Client: The target is a type II toxin-antitoxin system PemK/MazF family toxin from Betaproteobacteria.

Target sequence: MSRTWPTPAVGDIVWCRFPELPDLQPGPKPRPALVIGVETRSDGVNVPVAYGTSQRVDQLLAGEFSITRNFHAQAFLLAGLAEDTKFNLGEVVELPWQDRYFGVPPRPKHGQTPKLGTLHASVYQAAAAAHD

Starting nanobody: QVQLVESGGGLVQAGGSLRLSCTASGRLSSSYGIAWFRQAPGKERDRVSAIQWSGDNTWYHDSVKGRFTISRDNAKNTVYLQMNSLKPEDTAVYYCAAGLWLLLGRIERVKYWGQGTQVTVSS

Modelled complex:
């Protein structure tokens, strides 16, 4: 029986085995991913997600925005991040909302679900405006 | 498949008001938003305002904050752009656009475009 979790909401930060593109198999290292959409289909739920990385967080490229402990303290806590993180809205992959791609994070704060947290209102403008 | 139809454009004096409408025919995902873009002659198409299809979040370009208001009437599948205190600089073709809400800042991620409606603000 496949593990099922509550369907996420747009703006949720989730623990994701994000693929190492162009390969679409689950990646070996889970990391934060931002839920961009939720697509309900007859055979299940699919979510487009944006990749999160703690590398080069101070060097934002087109389509990127960051959440950092020092400059976005409340947003950092609400997102459930362990490290300063940037998300790339230019690199979005649609994945099935299944245990193959999403797992419960270490030290879960939202029960036995993949949810780390959610995007704080204070960073929505940065996410929406990430390099038009 | 979704079609977006704009209306409400026209000629108006500086300082005047117009209300643009964008009506969606067909079903949009709750993850979507509607954005207004505008394109002045010789300029690139720029995002003016955006609204979540199923939520309360909105976005405004700094040049229109306090003058333009975006709103939604779910019963009519329609998004409105109320444009007050219009300036000659607001003259452009205004386009309604739909796509995933968090990606609407990126023109290449827009999934559906309207045909556009001309707004001309005379001094």
């Amino acid at each position: 029986m496949s593990r099922t979790w509550p369907t996420p909401a747009v703006g949720d930060i989730v623990w994701c085995r994000f693929p190492e593109l162009p390969d679409l198999q689950p990646g070996p290292k889970p990391r934060p991913a931002l839920v961009i959409g939720v697509e309900t289909r007859s055979d299940g739920v699919n979510v487009p997600v944006a990749y999160g990385t703690s590398q080069r967080v101070d060097q934002l490229l087109a389509g990127e925005f960051s959440i950092t402990r020092n400059f976005h303290a409340q947003a950092f806590l609400l997102a459930g991040l362990a490290e300063d993180t940037k998300f790339n809205l230019g690199e979005v992959v649609e994945l099935p909302w299944q245990d193959r791609y999403f797992g419960v994070p270490p030290r879960p704060k939202h029960g036995q679900t993949p949810k780390l947290g959610t995007l704080h209102a204070s960073v929505y403008q940065a996410a929406a405006a990430a390099h038009d | 498949q979704v079609q977006l139809v704009e209306s409400g454009g026209g000629l108006v004096q500086a300082g005047g008001s117009l209300r643009l409408s964008c009506t969606a025919s067909g079903r949009l995902s709750s993850s979507y938003g509607i954005a207004w873009f505008r394109q002045a002659p010789g300029k690139e198409r720029d995002r003016v305002s955006a609204i979540q299809w199923s939520g309360d979040n909105t976005w405004y370009h700094d040049s229109v904050k306090g003058r333009f208001t975006i709103s939604r009437d779910n019963a009519k599948n329609t998004v409105y752009l109320q444009m007050n205190s219009l300036k000659p600089e607001d003259t452009a073709v205004y386009y309604c656009a739909a796509g995933l809400w968090l990606l609407l800042g990126r023109i290449e991620r827009v999934k559906y475009w309207g045909q556009g409606t001309q707004v001309t603000v005379s001094s």

Consultant: Every structure and binding effect here is computed, with nothing measured experimentally.

Client: Numbering sequentially along each chain, what is your verdict on changing the binder's asparagine 57 to phenylalanine?

Consultant: Favourable; predicted binding goes up. In CDR2, Asn57 only grazes the target's Tyr124, whereas Phe57 rests against both Tyr124 and Ala121. The ring probably offers this helical patch more nonpolar surface. The binder's Leu103 also picks up target Val92. This candidate becomes the baseline.

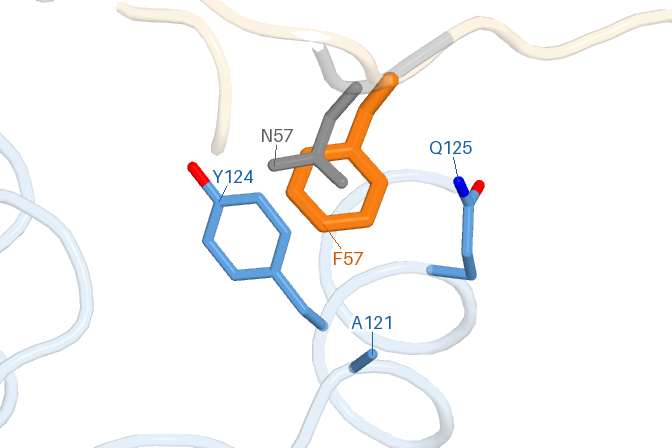
Asparagine 57 to phenylalanine, with the old side chain gray, the new one orange, and target Ala121, Tyr124 and Gln125 blue. Only one of the repeated predictions is pictured each time, with dashes for its possible hydrogen bonds; the discussion ignores those that don't recur across predictions.

Client: I'm thinking about arginine 106 to threonine. Worth it?

Consultant: Probably not; binding is predicted to fall sharply. In CDR3, Arg106 touches target Gly90 and forms a salt bridge with Asp132. Short, uncharged threonine cannot replace that bridge, but the candidate has no reliable placement, so the cause is uncertain.

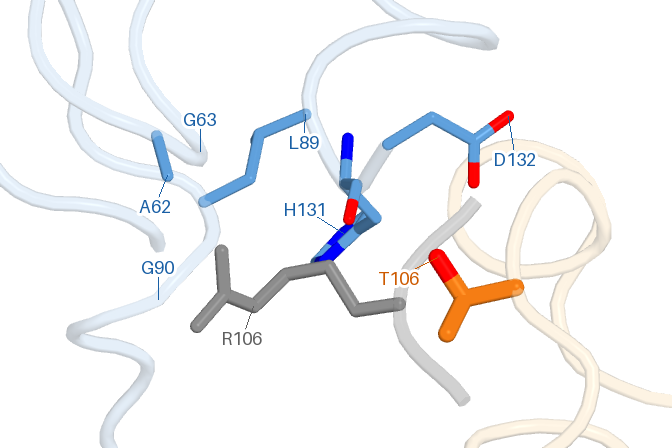
Arginine 106 to threonine, near target Leu89, Gly90, His131 and Asp132.

Client: Would leucine 100 to tyrosine be worth keeping?

Consultant: Not on this baseline; predicted binding declines steeply. Leu100 in CDR3 lies against the target's nonpolar Ile36 and Pro48. With tyrosine, no dependable arrangement emerges, leaving no new contacts to explain the drop.

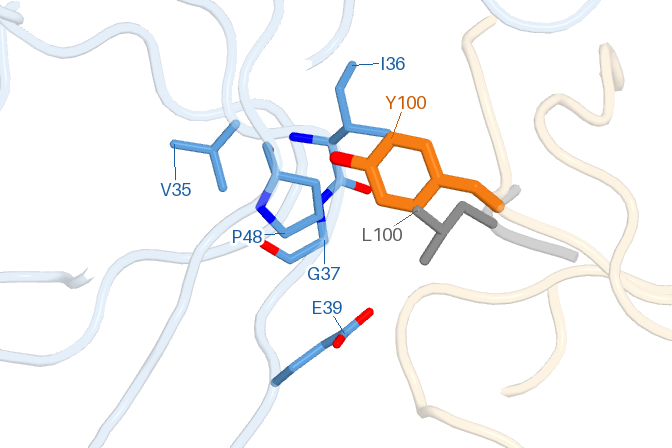
Leucine 100 to tyrosine, overlaid on the earlier pose near target Ile36, Glu39 and Pro48.

Client: How do you judge glutamine 52 to aspartate, tryptophan 101 to phenylalanine and leucine 102 to phenylalanine together?

Consultant: Very favourable; modelled binding rises greatly. In CDR3, Leu102 meets target Leu34, Ile36 and Tyr124, while Phe102 reaches Ile36, Leu89, Leu119, Tyr124 and Ala127, apparently filling a hydrophobic pocket more completely. Phe101 keeps target Ala128 but gives up Tyr124, which position 52 in CDR2 only brushes before and after.

Elsewhere, binder Trp53 gains target Val10, and binder Leu103 loses Val92. Target Asp132 loses both its salt bridge to Arg106 and its like-charged neighbour Glu108. The three edits share the credit and join the baseline.

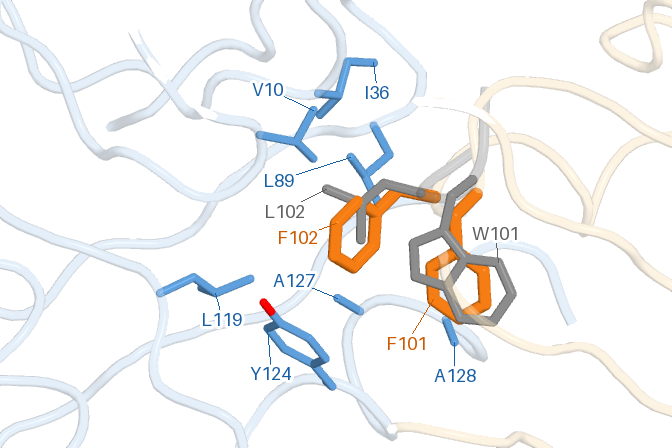
Leucine 102 and tryptophan 101, each to phenylalanine, among target Ile36, Leu89, Leu119, Tyr124 and Ala128.

Client: Is it worth trying serine 31 to asparagine, phenylalanine 57 to methionine and leucine 100 to glutamate?

Consultant: Probably not; a large loss is predicted. In CDR1, Asn31 touches target Val10 and Val38 but lacks serine's hydrogen bond to the Val38 backbone. Met57 still meets target Tyr124. Glu100 loses target Pro48 and puts a charge against nonpolar Ile36, a plausible cost, though no edit is isolated.

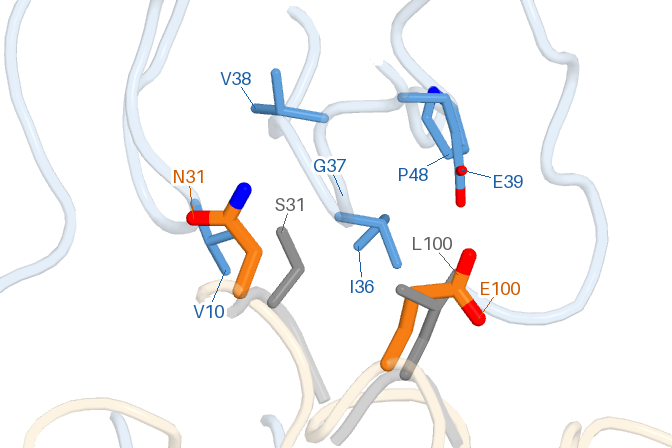
Serine 31 to asparagine and leucine 100 to glutamate, near target Val10, Ile36, Val38 and Pro48.

Client: Would returning phenylalanine 102 to leucine be worth adopting?

Consultant: No, predicted binding declines heavily. Phe102 spans the pocket between target Ile36 and Tyr124, and with leucine the binder finds no convincing position. Because this edit stands alone, it suggests that this baseline depends on the larger ring.

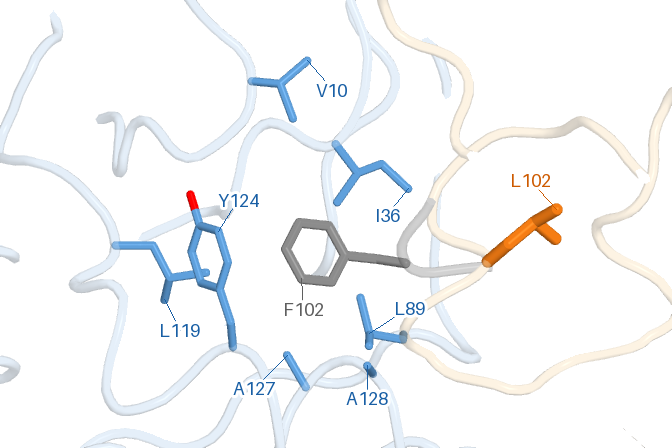
Phenylalanine 102 to leucine, overlaid on the earlier pose among target Ile36, Leu89, Leu119 and Tyr124.

Client: Your verdict on leucine 100 to serine with phenylalanine 102 to asparagine?

Consultant: Strongly unfavourable; computed binding goes down. Smaller polar groups replace two hydrophobic side chains that both lean on target Ile36. That probably strips away central packing, although the new complex is too uncertain to read.

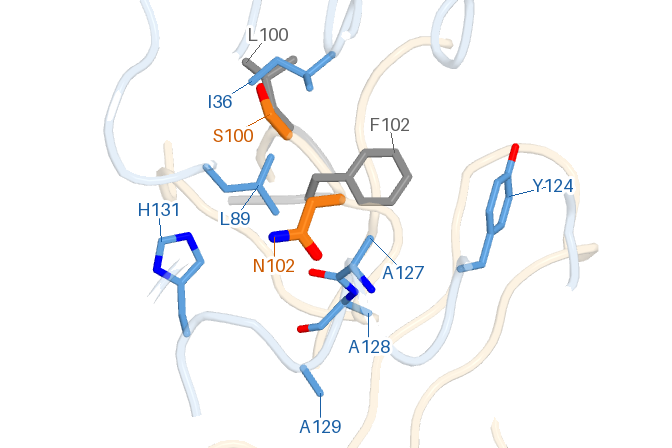
Leucine 100 to serine and phenylalanine 102 to asparagine, overlaid on the earlier pose near target Ile36, Leu89 and Tyr124.

Client: Are phenylalanine 57 to leucine and phenylalanine 101 to leucine worth a try together?

Consultant: Probably not; binding is expected to fall a long way. Leu57 retains target Tyr124, but Leu101 loses Ala128 and finds no lasting partner. The binder's Trp53 also lets go of target Val10. New contacts from binder Trp59 and Arg106, to Ala129 and Asp132 respectively, apparently cannot compensate for losing both rings.

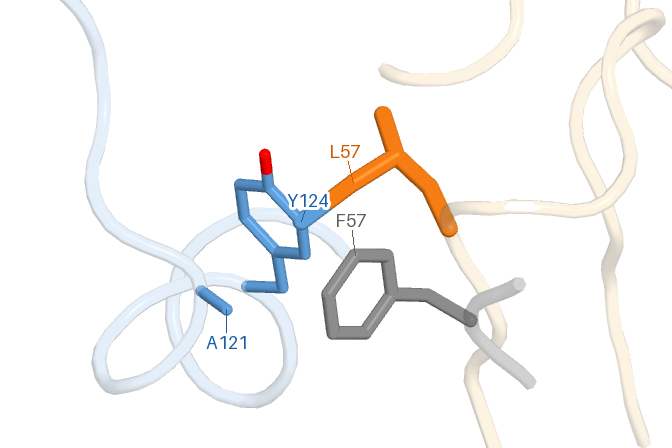
Phenylalanine 57 to leucine, beside target Ala121 and Tyr124.

Client: Would you keep phenylalanine 57 to valine on its own?

Consultant: No, predicted binding declines. Valine still touches target Tyr124, so the partner is unchanged. Its short, branched side chain presumably covers that ring less well than phenylalanine does.

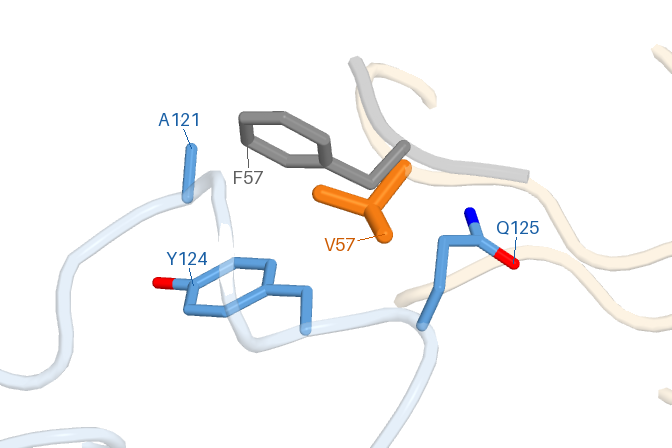
Phenylalanine 57 to valine, beside target Ala121, Tyr124 and Gln125.

Client: How would you rate serine 29 to arginine, phenylalanine 57 to histidine and leucine 100 to tyrosine?

Consultant: Unfavourable; modelled binding drops sharply. In CDR1, Ser29 skims target Val38, whereas Arg29 meets Glu39 and forms a salt bridge with Glu94. Tyr100 keeps target Ile36 and Pro48 and hydrogen-bonds to Glu94, but His57 loses Tyr124. The binder sits differently overall, so blame is hard to assign.

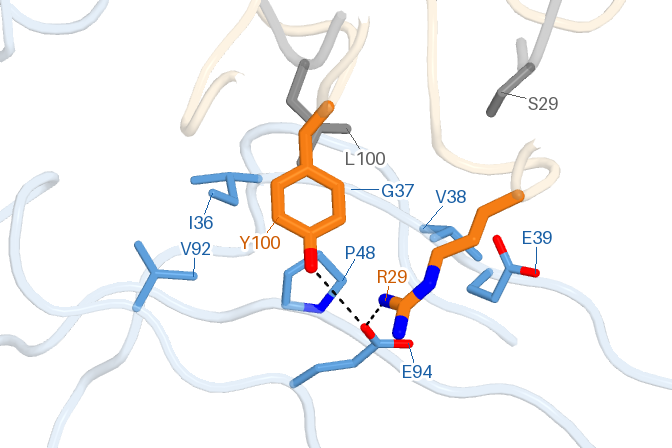
Leucine 100 to tyrosine and serine 29 to arginine, near target Ile36, Glu39, Pro48 and Glu94.

Client: What about leucine 28 to isoleucine with leucine 100 to tyrosine? Worth it?

Consultant: Probably, yes. A gain in binding is predicted. Tyr100 preserves leucine's contacts with target Ile36 and Pro48, adds Gly37 and hydrogen-bonds to Glu39. A ring tipped with a hydroxyl seems to suit this nonpolar patch with an acidic edge. Binder Ser29 also bonds to Glu39, while Leu103 regains target Val92 and Arg106 its bridge to target Asp132.

Neither residue at position 28 in CDR1 holds the target steadily. Ile28 or the edits adopted at 52, 101 and 102 may help accommodate tyrosine, but the contacts do not settle why it fares better here. Both edits enter the baseline.

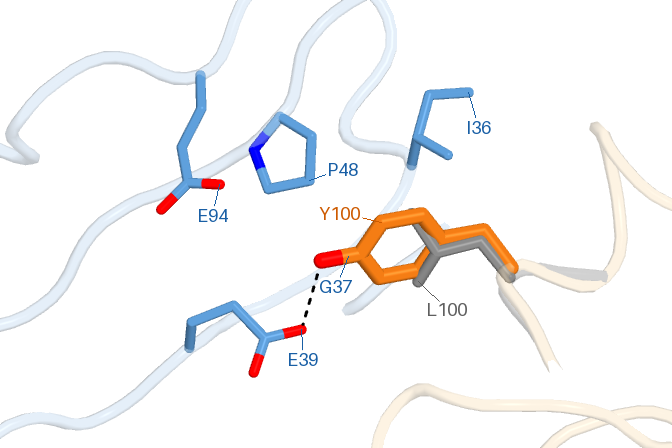
Leucine 100 to tyrosine, near target Ile36, Gly37, Glu39 and Pro48.

Client: Would tyrosine 100 to proline be worth keeping?

Consultant: No, expected binding declines severely, with no trustworthy fit. Proline cannot supply tyrosine's reach or its hydrogen bond to target Glu39, and its constrained backbone may distort CDR3.

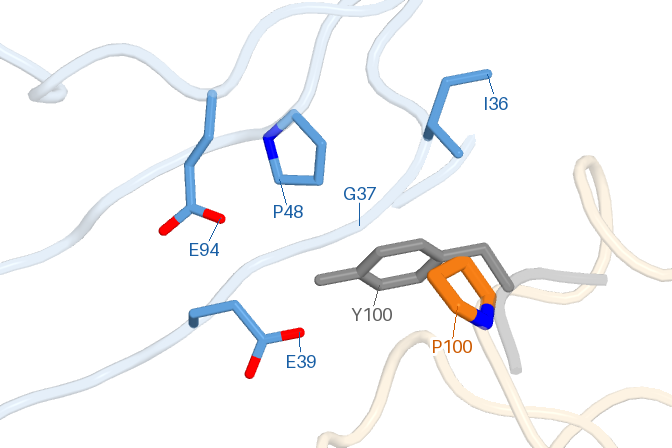
Tyrosine 100 to proline, overlaid on the earlier pose near target Ile36, Glu39 and Pro48.

Client: What is your verdict on serine 29 to glycine, phenylalanine 102 to lysine and leucine 103 to threonine?

Consultant: Very unfavourable; predicted binding plunges, and the placement is unresolved. Glycine lacks the hydroxyl that bonds to target Glu39, lysine would bring charge into the hydrophobic pocket, and threonine offers less to target Ile36, Leu89 and Val92. Any of these could contribute.

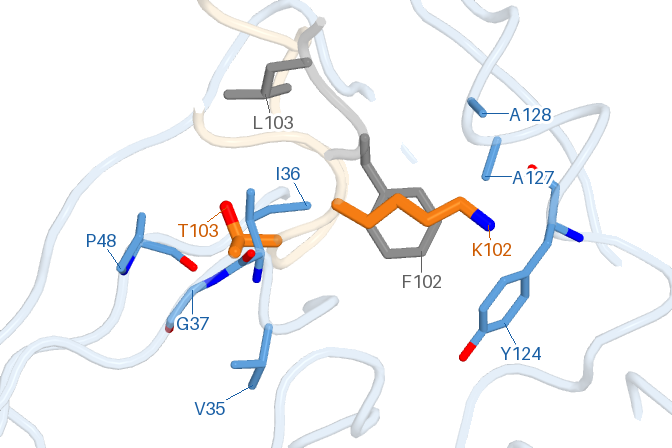
Phenylalanine 102 to lysine and leucine 103 to threonine, overlaid on the earlier pose near target Ile36, Tyr124 and Ala127.

Client: Are isoleucine 107 to leucine, glutamate 108 to asparagine and arginine 109 to serine worthwhile?

Consultant: Not for binding; essentially no change is expected. In this stretch of CDR3, position 107 has no stable partner either way. Asn108 removes a negative charge near target Asp132, while Ser109 loses arginine's hydrogen bond to the target's Gly90 backbone. These effects may cancel, or both may be small. The baseline stays.

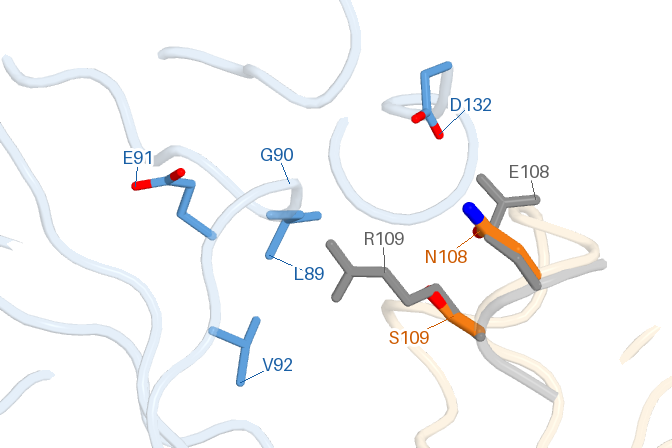
Arginine 109 to serine and glutamate 108 to asparagine, near target Gly90 and Asp132.

Client: Would you adopt serine 29 to aspartate, phenylalanine 102 to leucine and arginine 109 to lysine?

Consultant: No, computed binding declines. Asp29 replaces a hydrogen bond to target Glu39 with likely repulsion. Leu102 keeps target Ile36, Leu89 and Ala127 but misses Leu119 and Tyr124, and Lys109 loses target Gly90. Binder Phe101 gains Tyr124, yet Ser31 loses target Gly37 and Arg106 its salt bridge. The cost may be spread across these changes.

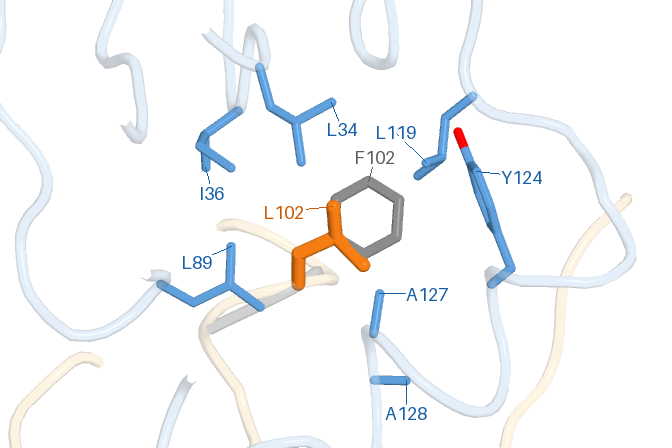
Phenylalanine 102 to leucine, among target Ile36, Leu89, Leu119, Tyr124 and Ala127.

Client: How do you judge glutamate 108 to lysine?

Consultant: Unfavourable; predicted binding goes down sharply. Glu108 sits near the like-charged target Asp132. Lys108 forms a salt bridge there, touches target Ile36, Leu89 and Ala128, and bonds to the backbones of Ala127, Ala128 and Ala130.

However, the binder shifts. Despite other new contacts, its Ser31 loses target Gly37 and the Val38 backbone bond, and framework Arg47 loses its bond to the target's Ala128 backbone. Local gains seem to come at the expense of the overall fit.

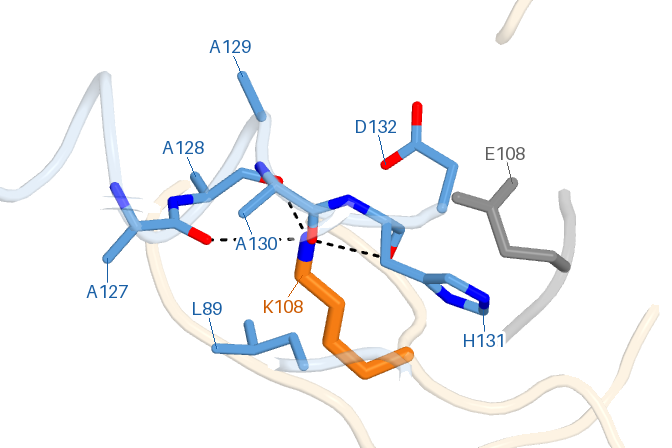
Glutamate 108 to lysine, with the old binder overlaid on the new pose near target Ala127, Ala128, Ala130 and Asp132.

Client: Is serine 29 to glycine with phenylalanine 102 to leucine worth it?

Consultant: Probably not; a steep fall in binding is predicted. No clear binding arrangement emerges. The edits remove the hydroxyl that bonds to target Glu39 and shrink the side chain in the pocket, consistent with the other losses on replacing Phe102.

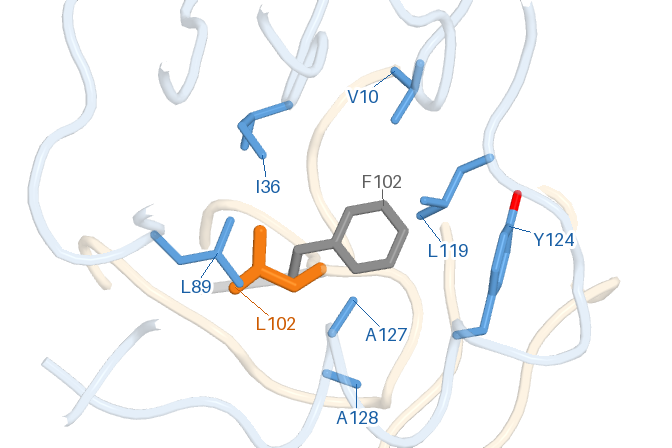
Phenylalanine 102 to leucine, overlaid on the earlier pose among target Ile36, Leu119 and Tyr124.

Client: Which candidate comes out best overall?

Consultant: The one carrying Ile28, Asp52, Phe57, Tyr100, Phe101 and Phe102. Its predicted binding is far better than the starting nanobody's, and its interface is modelled with confidence.

Final sequence: QVQLVESGGGLVQAGGSLRLSCTASGRISSSYGIAWFRQAPGKERDRVSAIDWSGDFTWYHDSVKGRFTISRDNAKNTVYLQMNSLKPEDTAVYYCAAGYFFLLGRIERVKYWGQGTQVTVSS

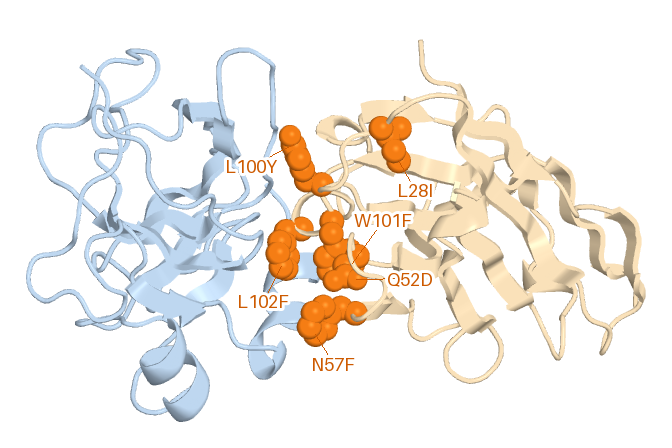
The whole final complex, with the target pale blue, the binder pale orange and side chains that differ from the start as orange spheres.

Client: So what does this target want from a binder?

Consultant: The predictions favour a hydrophobic CDR3 centre: Phe102 in the pocket formed by target Ile36, Leu89, Leu119, Tyr124 and Ala127, flanked by Phe101 and Leu103. At binder position 57, phenylalanine suits target Tyr124 better than asparagine or valine does. Position 100 favours nonpolar bulk, with tyrosine adding a bond to target Glu39 only in a suitable sequence context.

Around that centre, they favour keeping the binder's Ser29 near target Glu39, its Arg106 near Asp132, and the bonds from its Ser31 and Arg47 to the target backbone. Positions 107 to 109 tolerate some change.

They argue against smaller or polar residues at 102, proline at 100, threonine at 106 and lysine at 108, whose extra contacts come with a displaced binder. Serine or glutamate at 100 and aspartate at 29 also look unpromising, though that evidence comes only from combined edits.